# Mutating a nanobody against an Apilactobacillus N-acetyltransferase

Target N-acetyltransferase: MQFSYDQENIYLIDNDYAIAKANFTVKNNILSINHIIVEKQYRGKGIARQLMLEVIKYSEKNNLLICPICEYAKMFFKHNSKYDHLLNN

Starting nanobody, numbered sequentially along the chain: QVQLQESGGGLVQAGGSLRLSCAASERPISELKLGWYRQAPGKEREFVATISRGGKADYADSVKGRFTISRDNAKNTVYLQMNSLKPEDTAVYYCAAKEARGELYRFYWGQGTQVTVSS

All structures and binding outcomes here are computed, not measured.

## CDR3 along the target strand from Y17 to K21

The first variant combines two CDR3 mutations, E103->R and L104->Y. In the starting nanobody, E103 rests on target I37 and hydrogen-bonds through its backbone to target K21, while L104 lies against target I19, A20, K21, I37 and E39. The variant is predicted to bind less avidly than the start, which remains the working design. No reliable binding geometry emerges, so the charge reversal and the added bulk cannot be judged separately.

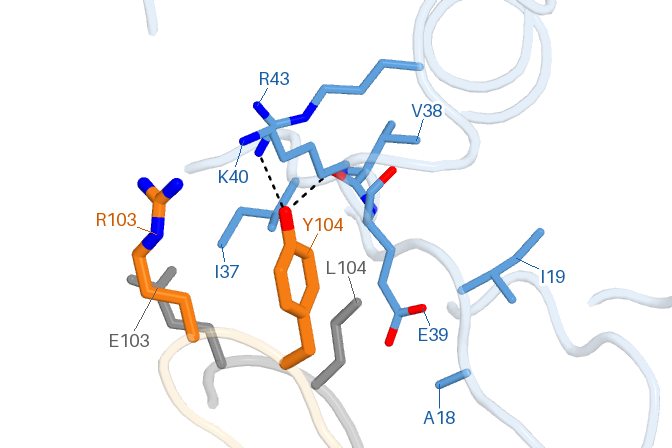
Binder L104->Y and E103->R near target I19, I37 and E39, with old side chains gray, new ones orange and target residues blue. The close-ups each come from a single predicted structure, whose polar contacts are dashed; the text counts only contacts that most of the models share.

L104->Y alone changes only the leucine lying across target I19 to K21, I37 and E39. It is a predicted setback, and the nanobody's placement is again uncertain. A rigid aromatic ring may fit this spot less well than the smaller leucine.

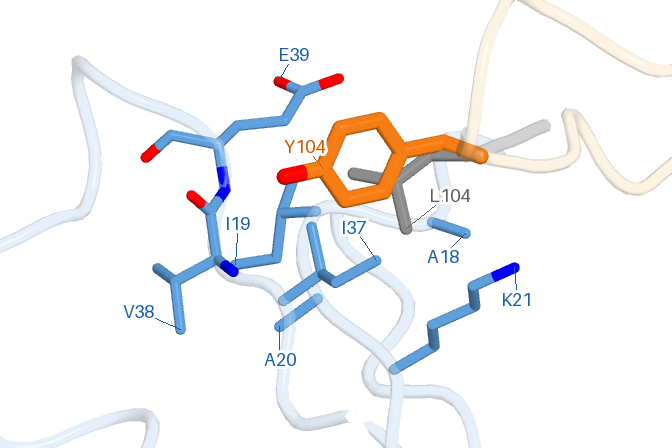
Binder L104->Y beside target I19, A20, K21, I37 and E39.

F107->L replaces a CDR3 ring that touches target Y11, I13 and A18, at a position sharing a backbone hydrogen bond with target D16. The calculations indicate that it favors complex formation, and it enters the working design. L107 keeps the hydrogen bond and leans on D16 as the nanobody shifts. Binder L104 gains target Y11, and binder Y105 gains target I13 and A18. In the framework, F47 leaves target D6 and Q7, and E44 moves away from the similarly charged target E54. The smaller side chain plausibly lets its neighbors settle onto the hydrophobic patch, and reduced repulsion may also help.

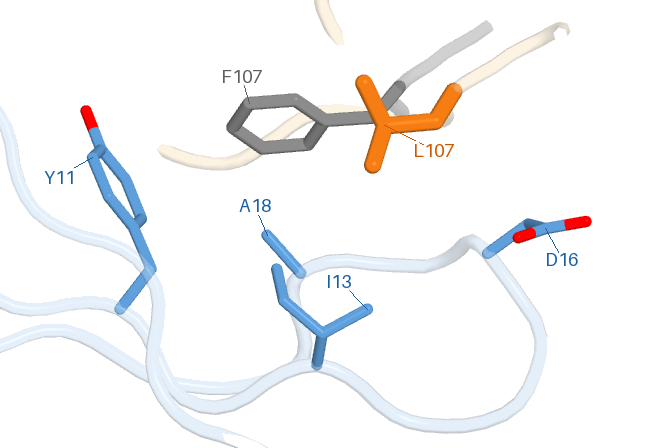
Binder F107->L beside target Y11, I13, D16 and A18.

R101->Y alters a CDR3 arginine that lies against target Y17 and forms a salt bridge with target E39. The modelled grip is looser than before, so R101 stays. The tyrosine still touches Y17 and hydrogen-bonds to E39 and the backbone of target A18, but these neutral bonds may not make up for the charge pair.

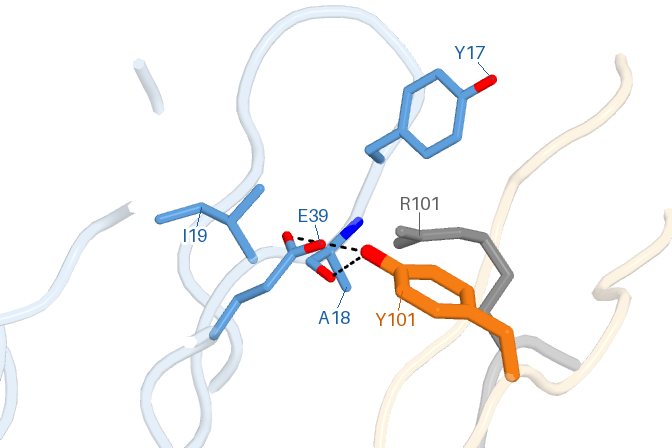
Binder R101->Y beside target Y17, A18 and E39.

R101->P with L107->I changes the same arginine, partner to target Y17 and E39, and the leucine on target D16. Predicted affinity falls sharply, and no dependable complex forms in the model. Proline removes the charge and constrains the loop, while isoleucine branches close to a hydrogen-bonded backbone. Either could be responsible.

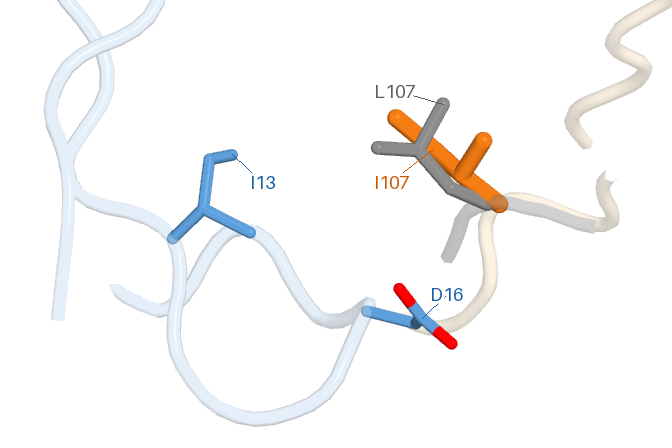
Binder L107->I near target I13 and D16, with the variant laid onto the earlier design's pose.

## CDR3 over the patch around target Y11 and A18

L104->N puts an amide in place of the leucine that now touches target Y11, A18 through K21, and E39. The variant is expected to bind far less avidly than the working design, and its contacts cannot be assigned. Asparagine is close to leucine in size, which suggests that nonpolar character matters here.

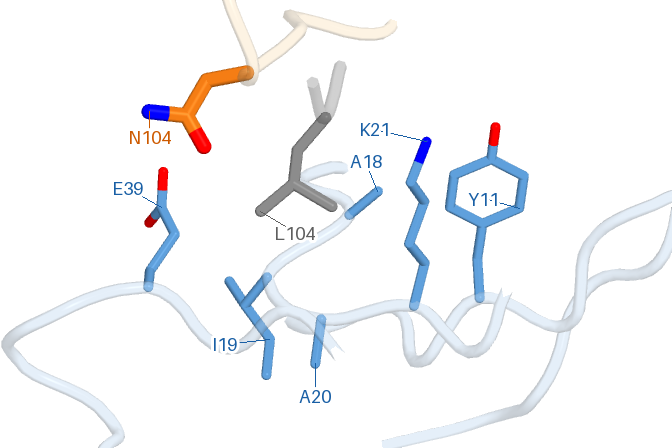
Binder L104->N near target Y11, I19, A20 and K21, superimposed on the earlier design's pose.

Y105->V shortens a residue that covers target Y11, I13 and A18 and pairs backbone to backbone with A18. The model rates it a large setback and finds no convincing placement. Valine probably cannot span the surface that the ring covers.

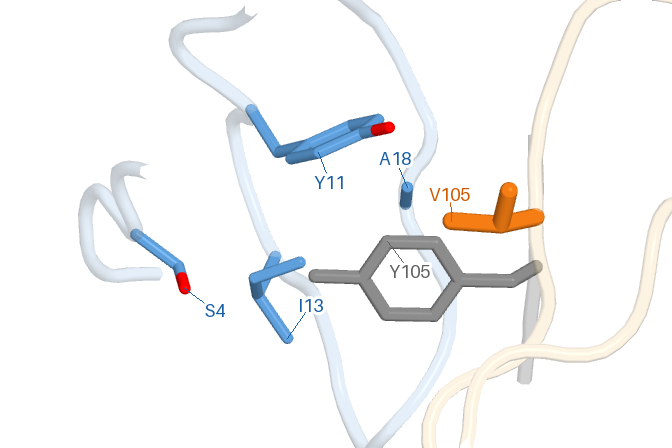
Binder Y105->V beside target S4, Y11, I13 and A18.

Y105->L and R106->I replace the ring on target Y11, I13 and A18 and the adjacent arginine, which both touches and hydrogen-bonds to target Y17. The calculations indicate that the pair strongly disfavors complex formation, leaving the bound arrangement unresolved. Lost aromatic surface, lost hydrogen bonding or both may be the cause.

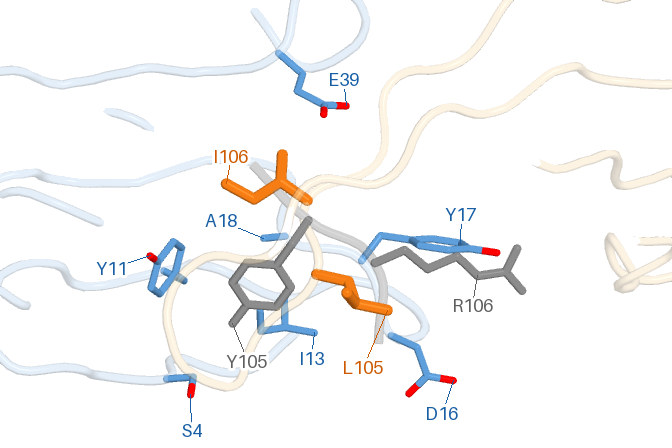
Binder Y105->L and R106->I near target Y11, I13, Y17 and A18.

L104->R with Y105->D introduces charges at two positions that both contact target Y11 and A18. The predicted grip is much looser than before, with no trustworthy structure to inspect. Burying charges against largely nonpolar surface is a likely cost, though each mutation's share is unknown.

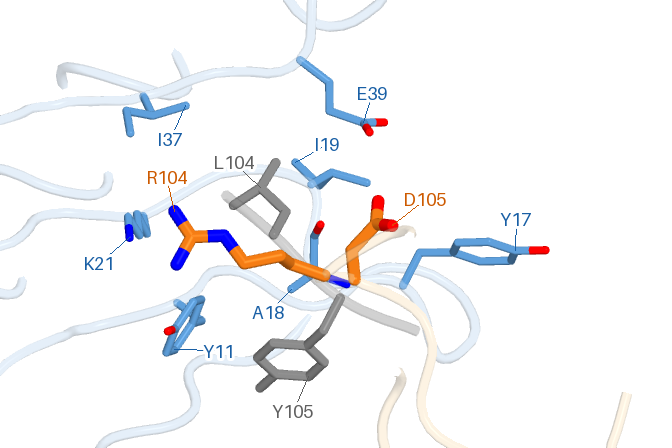
Binder L104->R and Y105->D near target Y11, A18, K21 and E39, overlaid on the earlier design's pose.

I29->V and Y105->P change a CDR1 residue with no steady target contact and the tyrosine over target Y11, I13 and A18. Computed affinity drops steeply, and the docking is uncertain. Proline lacks both the aromatic ring and a backbone NH, so it could disturb packing and the pairing with A18, but a contribution from I29->V is not excluded.

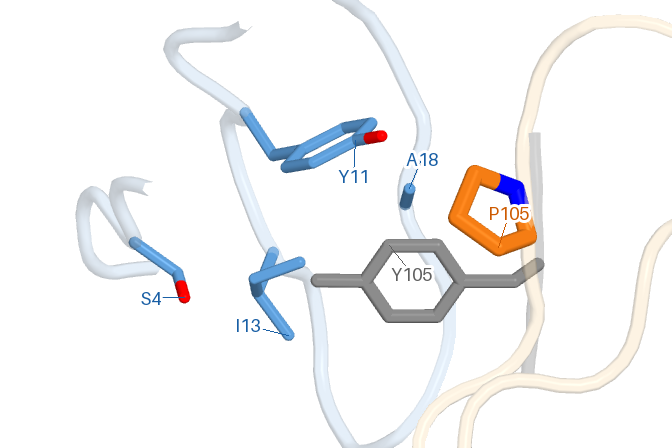
Binder Y105->P beside target S4, Y11, I13 and A18.

Y105->I sets a branched aliphatic side chain where the ring meets target Y11, I13 and A18. This variant is predicted to bind far less avidly and has no well-defined position on the target. Together with the valine result, it suggests that hydrophobicity alone is insufficient: a flat ring may be needed, or branching near the backbone may fit poorly.

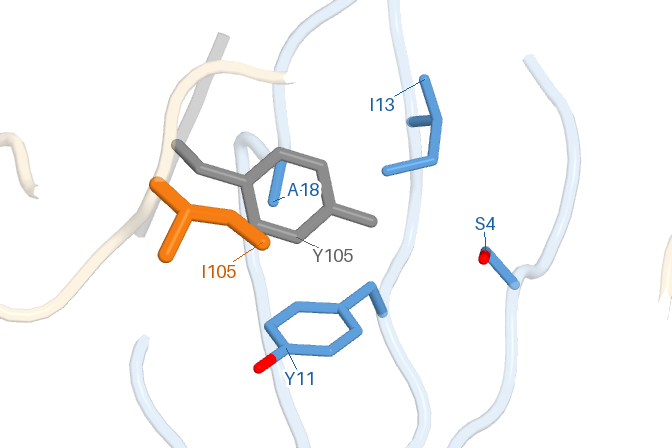
Binder Y105->I beside target S4, Y11, I13 and A18.

## CDR3 contacts with target K21, I37, D16 and Y17

E103->G with L107->F removes the side chain beside target K21 and I37 and restores phenylalanine where leucine meets target D16. The combination is a large predicted setback that yields no reliable contacts. Undoing F107->L probably accounts for part of it, and glycine may add a cost by making the loop floppier.

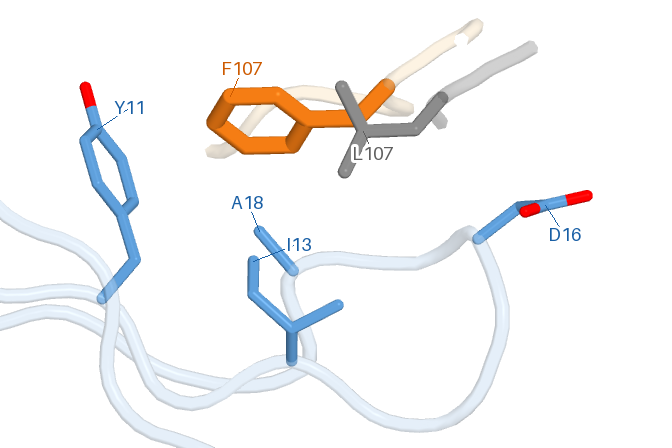
Binder L107->F beside target Y11, I13, D16 and A18.

E103->L and Y105->P alter the glutamate at target K21 and I37 and the ring on target Y11, I13 and A18. In the calculations, complex formation is strongly disfavored and no clear binding mode appears. The proline is a reasonable suspect given the other results at 105, but it is not tested alone.

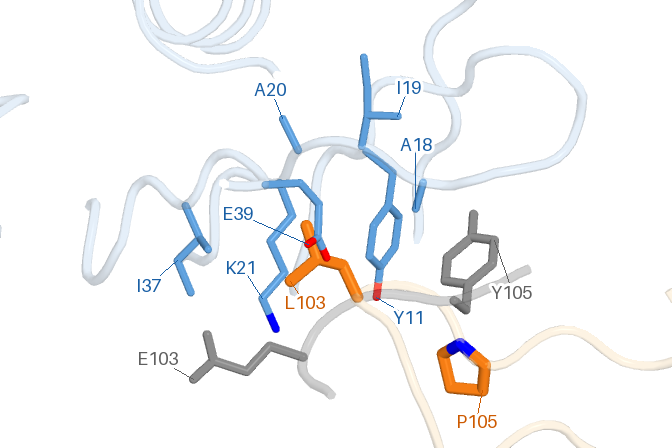
Binder E103->L and Y105->P near target Y11, A18, K21 and I37.

E103->D trims a methylene from the residue that rests on target I37 and bonds through its backbone to target K21. The modelled grip is about as tight as before, and the working design keeps E103. Aspartate makes the same contacts and retains the negative charge, so the exact length seems to matter little.

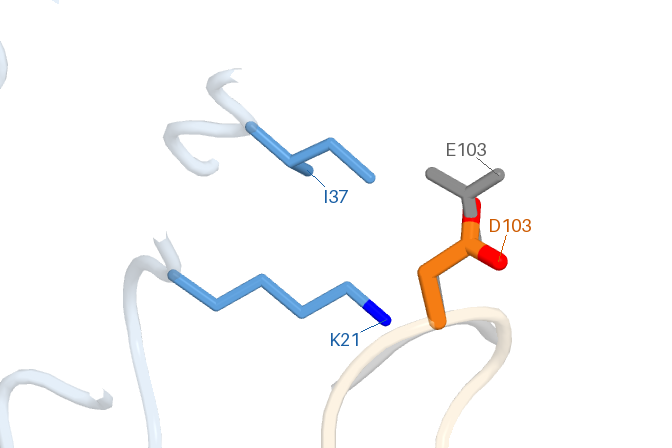
Binder E103->D beside target K21 and I37.

R106->Y exchanges the arginine that lies against and hydrogen-bonds to target Y17 for an aromatic residue. Predicted affinity falls a long way, and the interface cannot be placed with confidence. Tyrosine can also stack and hydrogen-bond, so arginine's reach, flexibility or charge may be what counts.

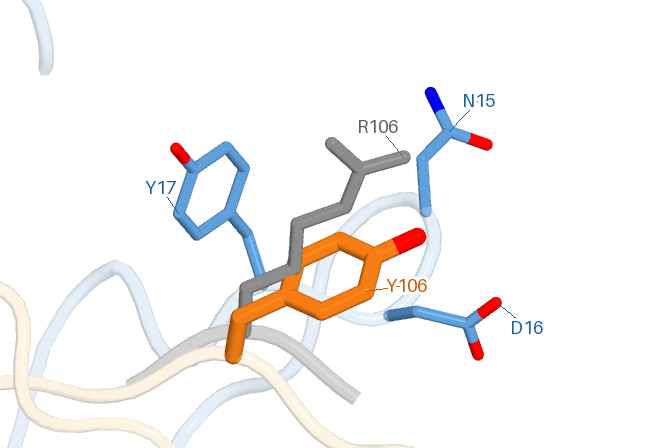
Binder R106->Y beside target N15, D16 and Y17.

R106->I changes the same partner of target Y17, this time with binder Y105 intact. The variant is expected to bind far less avidly and gives no credible bound structure. This mutation therefore suffices for a large loss without Y105->L, perhaps because isoleucine, like tyrosine, lacks a long, positively charged side chain.

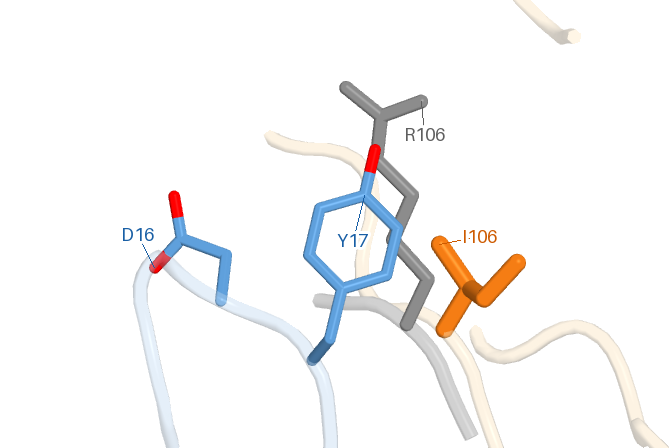
Binder R106->I beside target D16 and Y17.

## The CDR3 base, CDR2 and the Y11 patch

K98->L changes a lysine at the base of CDR3 that forms a salt bridge with target D6 in the starting nanobody but has no steady target contact in the working design. It is a predicted improvement and is carried forward. L98 makes no lasting contact either. Elsewhere, framework Y37 gains a hydrogen bond to target S4 and touches target I13, framework F47 meets S4, and binder Y105 loses I13. The effect appears indirect, perhaps through a change in how the loop sits that brings the framework closer to the target.

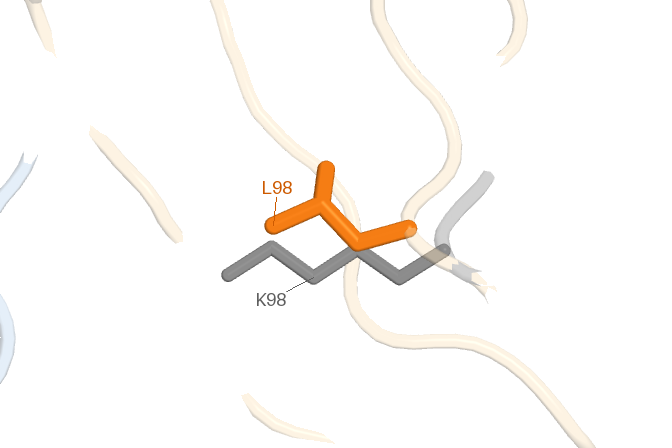
Binder K98->L, with no target residue close enough to be drawn.

D58->T and Y105->F come together. D58, in CDR2, touches target D6 and Q7 and hydrogen-bonds to the Q7 backbone, while Y105 covers target Y11 and A18 and pairs with the A18 backbone. The calculations indicate that the pair favors complex formation, and both mutations are kept. T58 lies against target Y5 and D6, retains the backbone bond and also hydrogen-bonds to the Q7 side chain. The backbone of binder A57 gains a bond to Q7 as well. F105 preserves the tyrosine's contacts and regains target I13. Removing a negative charge beside D6 may help, as may a less polar ring on the patch, but neither mutation is isolated.

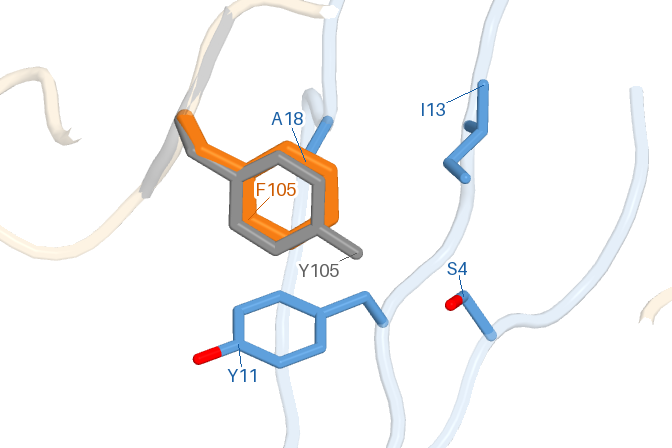
Binder Y105->F beside target S4, Y11, I13 and A18.

## The whole interface

The best design carries D58->T, K98->L, Y105->F and F107->L. It is predicted to bind far better than the start, with a confidently modelled interface.

Final sequence: QVQLQESGGGLVQAGGSLRLSCAASERPISELKLGWYRQAPGKEREFVATISRGGKATYADSVKGRFTISRDNAKNTVYLQMNSLKPEDTAVYYCAALEARGELFRLYWGQGTQVTVSS

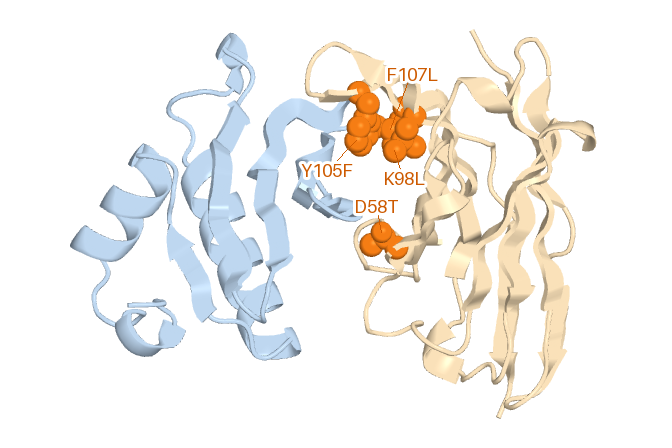
The final complex, with the target pale blue, the binder pale orange and side chains that differ from the start as orange spheres.

The predictions favor a CDR3 that pairs its backbone with target D16 and A18 and covers the surface around target Y11, I13 and I19 with well-fitted nonpolar side chains. On the binder, that means leucine at 104, an aromatic ring at 105, and leucine rather than phenylalanine at 107. Arginines are favored at 101 and 106 against target Y17, although their earlier salt bridge and hydrogen bond are absent from the final model. Either acidic residue serves at 103, beside target K21.

Binder Y37, F47 and CDR2 extend the interface along target S4 to Q7, with binder K33 pairing with target D6. Leucine at 98 appears to support the framework contacts indirectly, and threonine at 58 is favored in company with F105.

The predictions argue against tyrosine or asparagine at binder position 104, valine or isoleucine at 105, and tyrosine in place of either arginine or isoleucine at 106. Proline or glycine in this loop, and charges at 104 and 105, also look best avoided, though that evidence comes only from paired mutations.